# Swapping side chains on a minibinder for a DUF2889 protein

A lone tyrosine stands on the strands that form this binding site, with a phenylalanine nearby and acidic, basic and polar side chains around them. The target is a DUF2889 domain-containing protein from a Candidatus Lokiarchaeota archaeon, and its sequence here may cover just one domain.

Target: MSEDTLSFNRNKFVGIEKKDEETYLVYGTIEDNLYAHEIQFEFDLNEMKITTIKGHMRRFTTPLCPPAANFLQNAVGLKLGPGYTSKVKREIARPGCRHFGNLLNECLDSIIPSILVSKWREMKEDNPEITRKEFLNEISIDYPIFKQYCVLLSDESPLRE

Starting binder: SREALELKISVNQVAINARGLVLIAHARGGIGEEEAARLYARLEAAHDRFQRSTSDAEDREILEELLSILEEAADVIAELNR

Backbone model:
């Protein structure tokens, strides 16, 4: 057995909680053998945008890393819409820190799934017999903007049957 | 061995979850800056120890410390949710 078993590991954590009817609190951390970074932000559900964001580098390899967290402020006002992943890469990752960009995109990618989990619980409570197909169909009707973010909600989805 | 691989996976998974819960506990005001600094220092000490580890016995001790940190942060969050 080599002592080099699993010699490199990288993990991300995303936690989302509802602050109130209009706001999610989103928390992310990324850690590997070299780096440990955190972000936290508020997300407005009405405009689908980041309203405040903070970041912290808990472990890093160069003294140039801490100023890169300041580029996170470029994410304030960023909306979940076409091209948000590329905008994060361009405005956070490249000028600042690739790990913060990676982590922020993981957090943003988790927001629509979090909304779907919440809506599933609500609809299942109201209609215990609801099937997954019926749920996805109702979500695509009630929230047509989600069709842009999730293939399962698109018109080409197997929701027809 | 398979047991050694599973243990290393467990250490890494508990470490990231402990860090996530410390972040949440701190961000929500459940612990102050001094308490947060102590928890992050324990996380970094566990990380450093794990990077140098050469035995399953040491890895198990590291896992126990990370679980202790996780439980401390989880208790704080549970109090905030009351």
């Amino acid at each position: 057995m080599s002592e080099d078993t699993l010699s490199f590991n990288r993990n991300k954590f995303v936690g989302i909680e509802k602050k109130d009817e209009e706001t999610y609190l989103v928390y992310g951390t990324i850690e590997d053998n070299l780096y440990a970074h955190e972000i936290q932000f508020e997300f407005d559900l009405n405009e689908m945008k980041i309203t405040t964001i903070k970041g912290h580098m808990r472990r890093f390899t160069t003294p140039l890393c801490p100023p890169a967290a300041n580029f996170l402020q470029n994410a304030v006002g960023l909306k979940l819409g076409p091209g948000y992943t590329s905008k994060v890469k361009r405005e956070i990752a490249r000028p600042g820190c690739r790990h913060f960009g990676n982590l922020l995109n993981e957090c943003l990618d988790s927001i629509i799934p979090s909304i779907l989990v919440s809506k599933w619980r609500e609809m299942k409570e109201d209609n215990p017999e609801i099937t997954r197909k019926e749920f996805l169909n109702e979500i695509s009707i009630d929230y047509p903007i989600f069709k842009q973010y999730c293939v399962l909600l698109s018109d080409e989805s197997p929701l027809r049957e | 061995s398979r047991e050694a691989l599973e243990l290393k996976i467990s250490v890494n998974q508990v470490a990231i979850n402990a860090r996530g819960l410390v972040l949440i506990a701190h961000a929500r005001g459940g612990i102050g800056e001094e308490e947060a600094a102590r928890l992050y220092a324990r996380l970094e000490a566990a990380h450093d120890r794990f990077q140098r580890s050469t035995s399953d016995a040491e890895d198990r001790e590291i896992l126990e410390e990370l679980l202790s940190i996780l439980e401390e942060a989880a208790d704080v969050i549970a109090e905030l949710n009351r």

The binder was a helical protein of 82 residues that met the target with its first two helices. All structures and changes in binding came from computer prediction, with nothing measured at the bench. Each design was made from, and compared with, the best one so far, called the parent.

## 1. Q51E

Swapping Q51 for glutamate on binder helix 2 gave a predicted gain. The glutamine had hydrogen-bonded to N33, in a target loop. Glutamate, nearly identical in shape, kept a hydrogen bond and also packed against N33. The closer fit may explain the gain, since a carboxylate is a good partner for an asparagine's amide. E51 was carried forward.

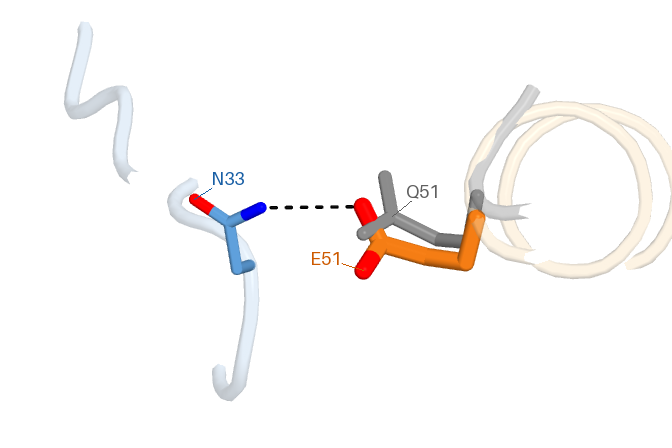
Q51E beside target N33, with the old side chain in gray, the new one in orange and target residues in blue. These views use one predicted model apiece and draw its polar contacts as dashes; some don't hold up in repeat predictions, and the text doesn't count them.

## 2. V22I

With V22I on helix 1, the modelled interface deteriorated. Neither valine nor the slightly larger isoleucine made lasting contact with the target, so the contacts left this loss unexplained. The parent kept V22.

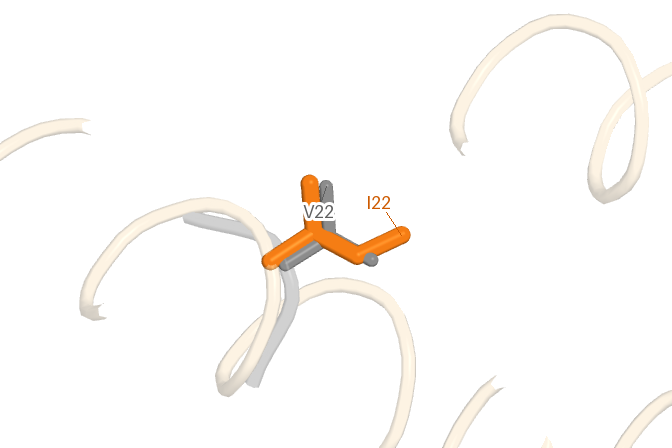
V22I, with no target residue near enough to be drawn.

## 3. A27S

A27S, farther along helix 1, was predicted to weaken binding. The alanine had rested against target Y27. Serine preserved that contact and added a hydrogen bond to target Q40, yet the design fell behind. Perhaps a hydroxyl suited the aromatic surface less well than a methyl did; a new hydrogen bond has to repay the cost of giving up water. Alanine stayed.

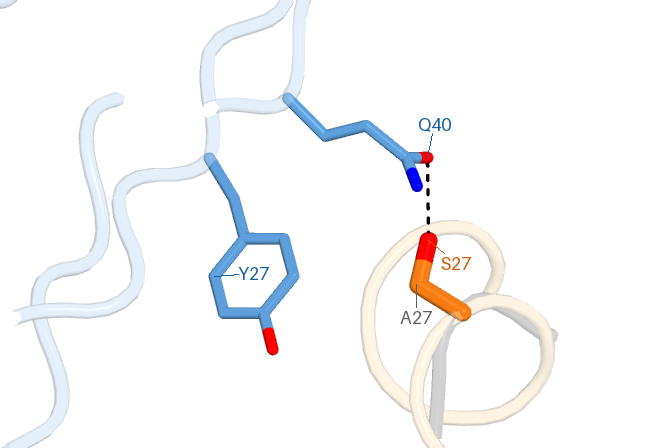
A27S with target Y27 and Q40.

## 4. N12S

The modelled interface improved when N12, on helix 1, became serine. Asparagine had simply packed against target N9, whereas the shorter serine hydrogen-bonded to both N9 and N11 of the target. A hydroxyl can donate and accept hydrogen bonds, which may have helped between these amides, at least in this parent. This design became the new parent.

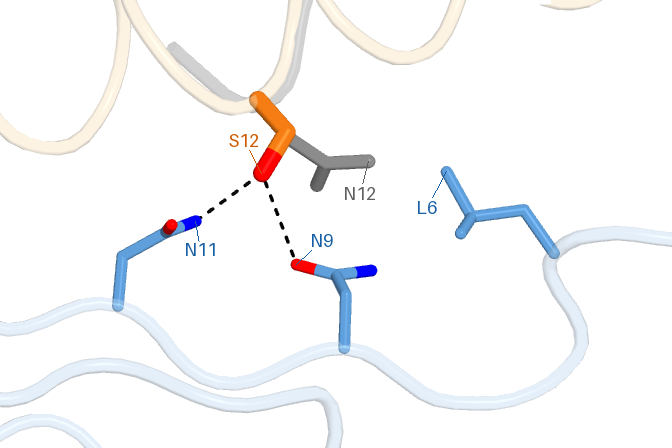
N12S with target L6, N9 and N11.

## 5. Q13Y and A27F

Placing aromatic rings on helix 1 through Q13Y and A27F brought a predicted loss. Binder Q13 had hydrogen-bonded to target N11, and tyrosine only packed against it. F27 kept alanine's contact with target Y27 and reached target Q40 as well. The missing hydrogen bond, crowding by the phenylalanine, or both could have been responsible. Neither swap was kept.

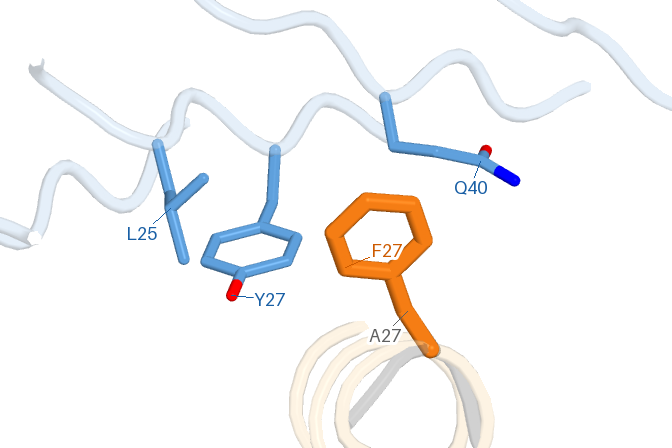
A27F with target L25, Y27 and Q40.

## 6. K8R and L23F

K8R and L23F, both on helix 1, together caused a large predicted loss. K8 had only grazed target L6, while arginine packed against target T5 and L6 and hydrogen-bonded to the T5 backbone. F23 extended leucine's contacts with target Y27 and E38 to I39 and Q40.

Elsewhere, binder Q13 lost its hydrogen bond to target N11. The larger side chains may have nudged the helix out of place, though the pair could not show which was responsible. The parent stood.

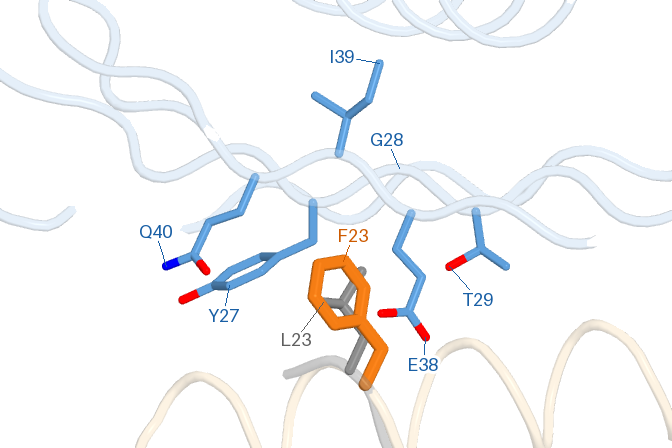
L23F with target Y27, G28, T29, E38, I39 and Q40.

## 7. I16A

Trimming I16 to alanine was predicted to weaken binding. From helix 1, isoleucine had spread over target N11, K12, F13, T29, I30 and E31, of which alanine reached only N11. Binder K8 picked up a contact with target T5, but binder Q13 again lost its hydrogen bond. A methyl group probably left too much of this strand surface uncovered, and I16 was retained.

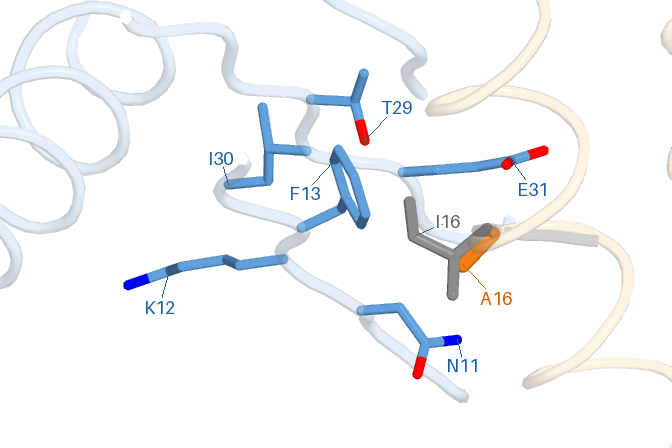
I16A with target N11, K12, F13, T29, I30 and E31.

## 8. A27Q

The modelled interface deteriorated sharply with A27Q. Glutamine still touched target Y27, added packing against target Q40 and hydrogen-bonded to target K54, while the bond between binder Q13 and target N11 disappeared. Serine, phenylalanine and glutamine had now all reached Q40 in designs that fell behind. This suggested a position with little tolerance for bulk or polarity, and A27 remained.

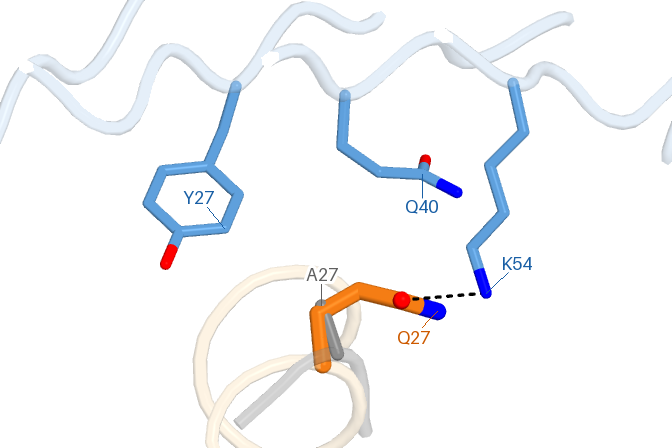
A27Q with target Y27, Q40 and K54.

## 9. R19Q and H26F

Combining R19Q and H26F on helix 1 produced a large predicted loss. In the parent, R19 had packed against target T29 and A36 and formed a salt bridge with target E31, despite lying near the positive target R59. H26 had just brushed target R58.

The new binder could not be placed reliably, so its contacts were unknown. Removing the salt bridge was a plausible cause, but H26F could not be excluded. Both swaps were discarded.

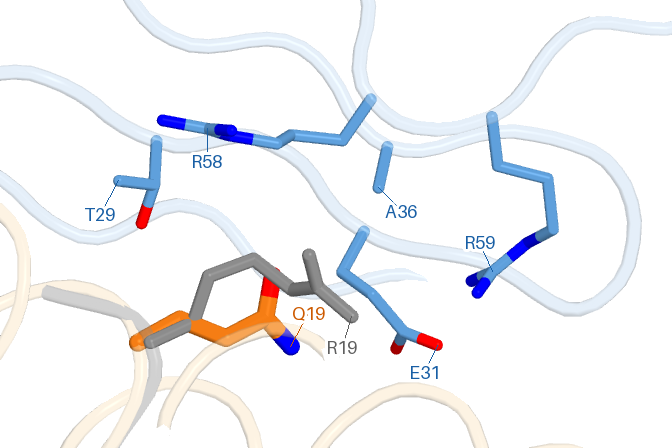
R19Q with target T29, E31, A36, R58 and R59.

## 10. L5V and A15K

L5V and A15K, again on helix 1, were together predicted to strengthen binding. Position 5 stayed marginal: leucine had skimmed target T5, and valine skimmed T5 and L6. A15 had hardly reached target E31, but lysine packed against it and formed a salt bridge, joining binder R19 at that glutamate.

The gain came even though K15 lay near the like-charged target R59 and binder I16 lost contact with target K12 and I30. The salt bridge was the likelier explanation, although neither swap was tested alone. Both passed into the new parent.

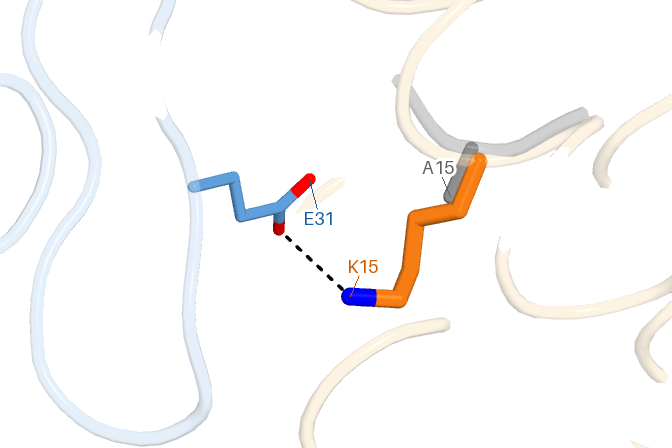
A15K with target E31.

## 11. I16A and V22I

Pairing I16A with V22I led to a predicted loss. I16 had covered target N11, F13 and T29, whereas alanine touched N11 and E31. Position 22 still had no stable target contact. Binder R19 gained packing and a salt bridge with target E38, but this did not rescue the design. Each swap had already lost on its own, so both may have contributed, and neither was adopted.

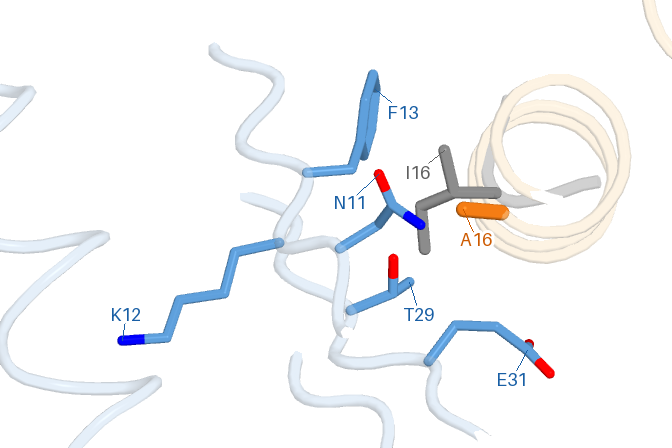
I16A with target N11, K12, F13, T29 and E31.

## 12. S12N and D75N

S12N and D75N left predicted binding about the same. Restoring asparagine at position 12 replaced serine's hydrogen bonds to target N9 and N11 with simple packing against N9. Position 75, on helix 3, made no persistent target contact in either form. The lost hydrogen bonds might have mattered little, or the two swaps might have offset each other. The parent was kept.

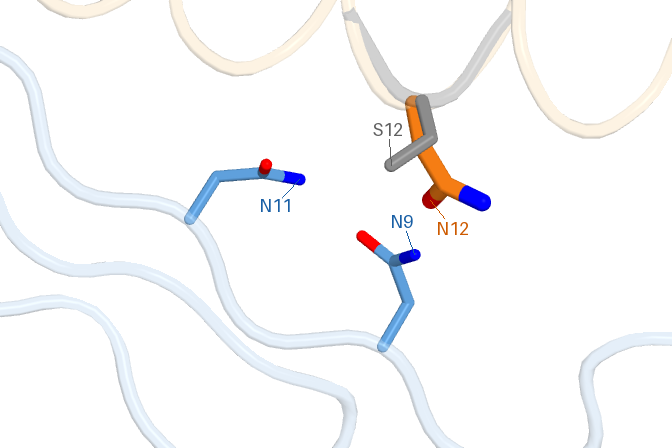
S12N with target N9 and N11.

## 13. S12N

On its own, S12N also left the modelled interface essentially level with the parent's. The same hydrogen bonds gave way to packing against target N9, so there had been no loss for D75N to offset. Serine's earlier advantage evidently did not carry over to this parent, perhaps because the K15 salt bridge now helped hold helix 1. S12 stayed.

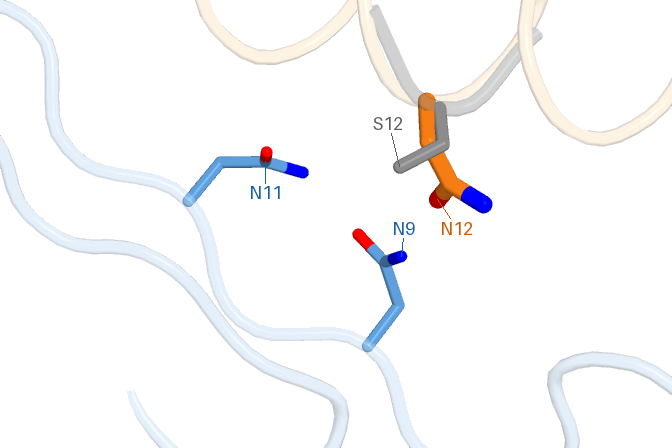
S12N alone, with target N9 and N11.

## 14. R19Q and H47F

R19Q with H47F was predicted to weaken binding severely. R19 had lain against target T29, E31 and A36, with its salt bridge to E31. On helix 2, H47 had packed against target N33 and R59 and hydrogen-bonded to the N33 backbone.

No trustworthy arrangement of the complex emerged. Glutamine lacks arginine's charge and a phenyl ring lacks histidine's hydrogen-bonding nitrogens, so either swap could have hurt. Both were dropped.

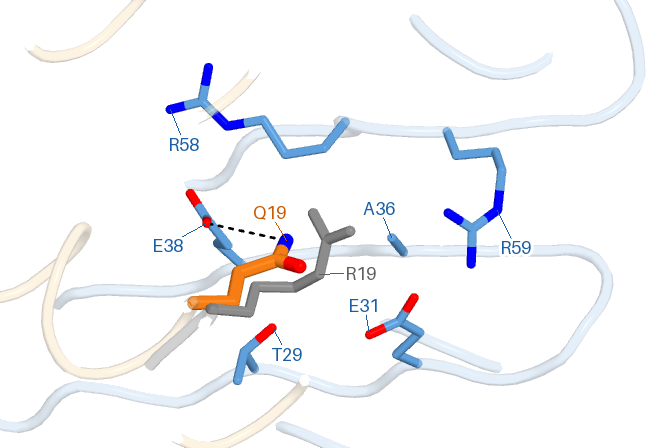
R19Q with target T29, E31, A36, E38, R58 and R59.

## 15. R19D

The single swap R19D gave a large predicted loss. Once more the binder had no dependable placement. Aspartate is much shorter than arginine and would bring a negative charge toward target E31 and E38. Every design lacking R19 had fared similarly, which suggested that its reach and positive charge anchored the interface, even with K15 present. R19 was retained.

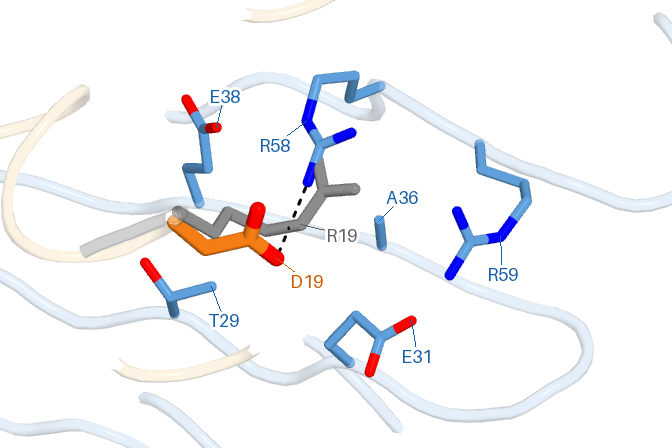
R19D with target T29, E31, A36, E38, R58 and R59.

## 16. D48E

Predicted binding barely moved with D48E on helix 2. The swap lengthened the side chain while preserving its charge, and neither residue engaged the target consistently. The parent kept D48.

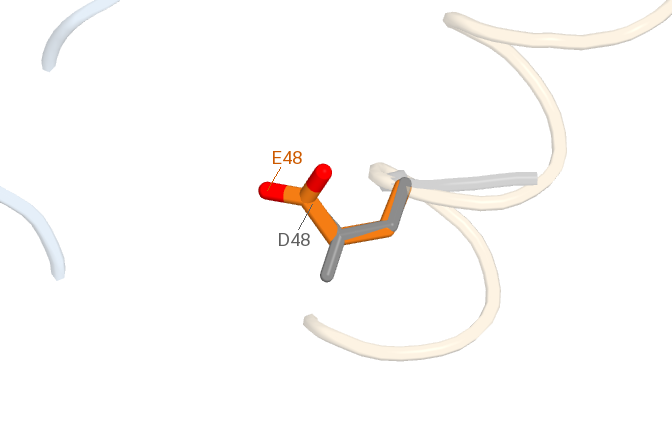
D48E, with no target residue close enough to appear.

## 17. L23F

With L23F alone, the modelled interface deteriorated. Leucine had packed against target Y27 and E38; phenylalanine touched these plus G28, I39 and Q40. The rigid ring may have been too bulky to settle against the strands, so wider contact did not mean a better fit. It probably contributed to the larger loss in design 6, although that parent differed. L23 stayed.

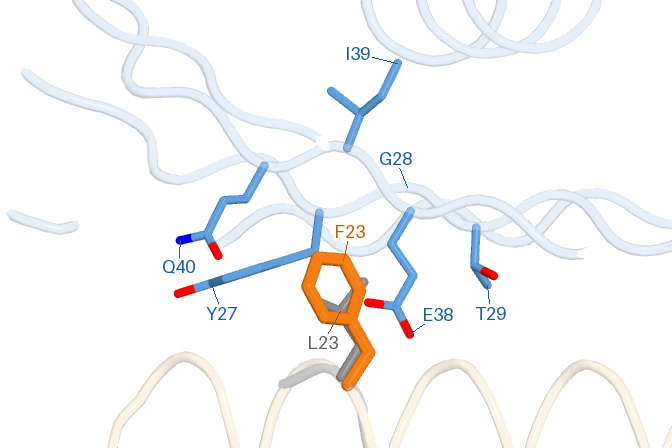
L23F alone, with target Y27, G28, T29, E38, I39 and Q40.

## 18. D75N

D75N by itself made no appreciable difference to predicted binding. It removed a negative charge from helix 3, where neither side chain held a contact with the target. This agreed with design 12, and the parent was unchanged.

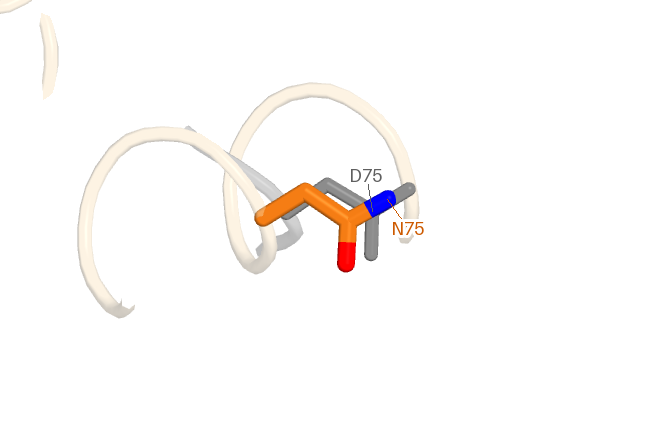
D75N, with no target residue within drawing range.

## The best design

Design 10 was the best overall. It carried L5V, N12S, A15K and Q51E, and showed a large predicted gain over the starting binder, with a confidently modelled interface.

Final binder: SREAVELKISVSQVKINARGLVLIAHARGGIGEEEAARLYARLEAAHDRFERSTSDAEDREILEELLSILEEAADVIAELNR

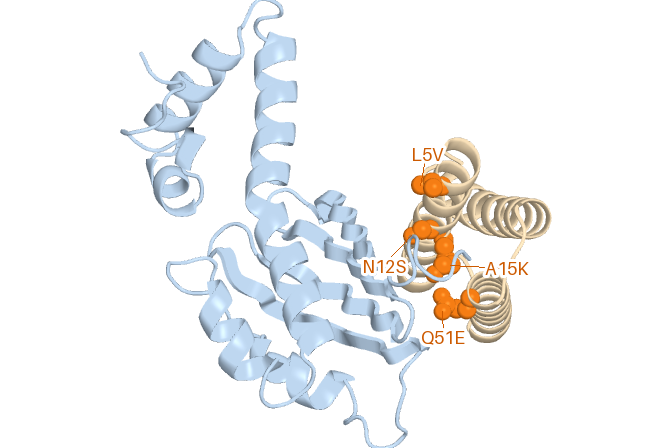
The final complex, with the target in pale blue, the binder in pale orange and side chains that differ from the start as orange spheres.

## What this target wants

The predictions favored long, positive side chains facing target E31. Binder R19 had the strongest support, and K15 joined it as part of a successful pair of swaps.

On the neighboring strands, they favored aliphatic side chains of the proper size: I16 over target N11, F13 and T29, L23 against target Y27 and E38, and the small A27 beside that tyrosine. Binder I24, against target F13 and Y27, was never varied.

Around this center, the preferred design used polar groups. E51 was favored at target N33, and serine or asparagine served about equally at position 12 in the last parent. Binder Q13 and H47 hydrogen-bonded to target N11 and N33, respectively, but were only changed in pairs. Binder R28, Y40 and E44 met target E17, E38 and R59, respectively, and went untested.

The predictions argued against removing R19, shrinking I16, putting phenylalanine at 23, making position 27 larger or polar, and, for reasons the contacts did not reveal, V22I. Conservative swaps at 48 and 75 were neutral. Overall, they favored matched charge and a close fit over simply touching more of the target.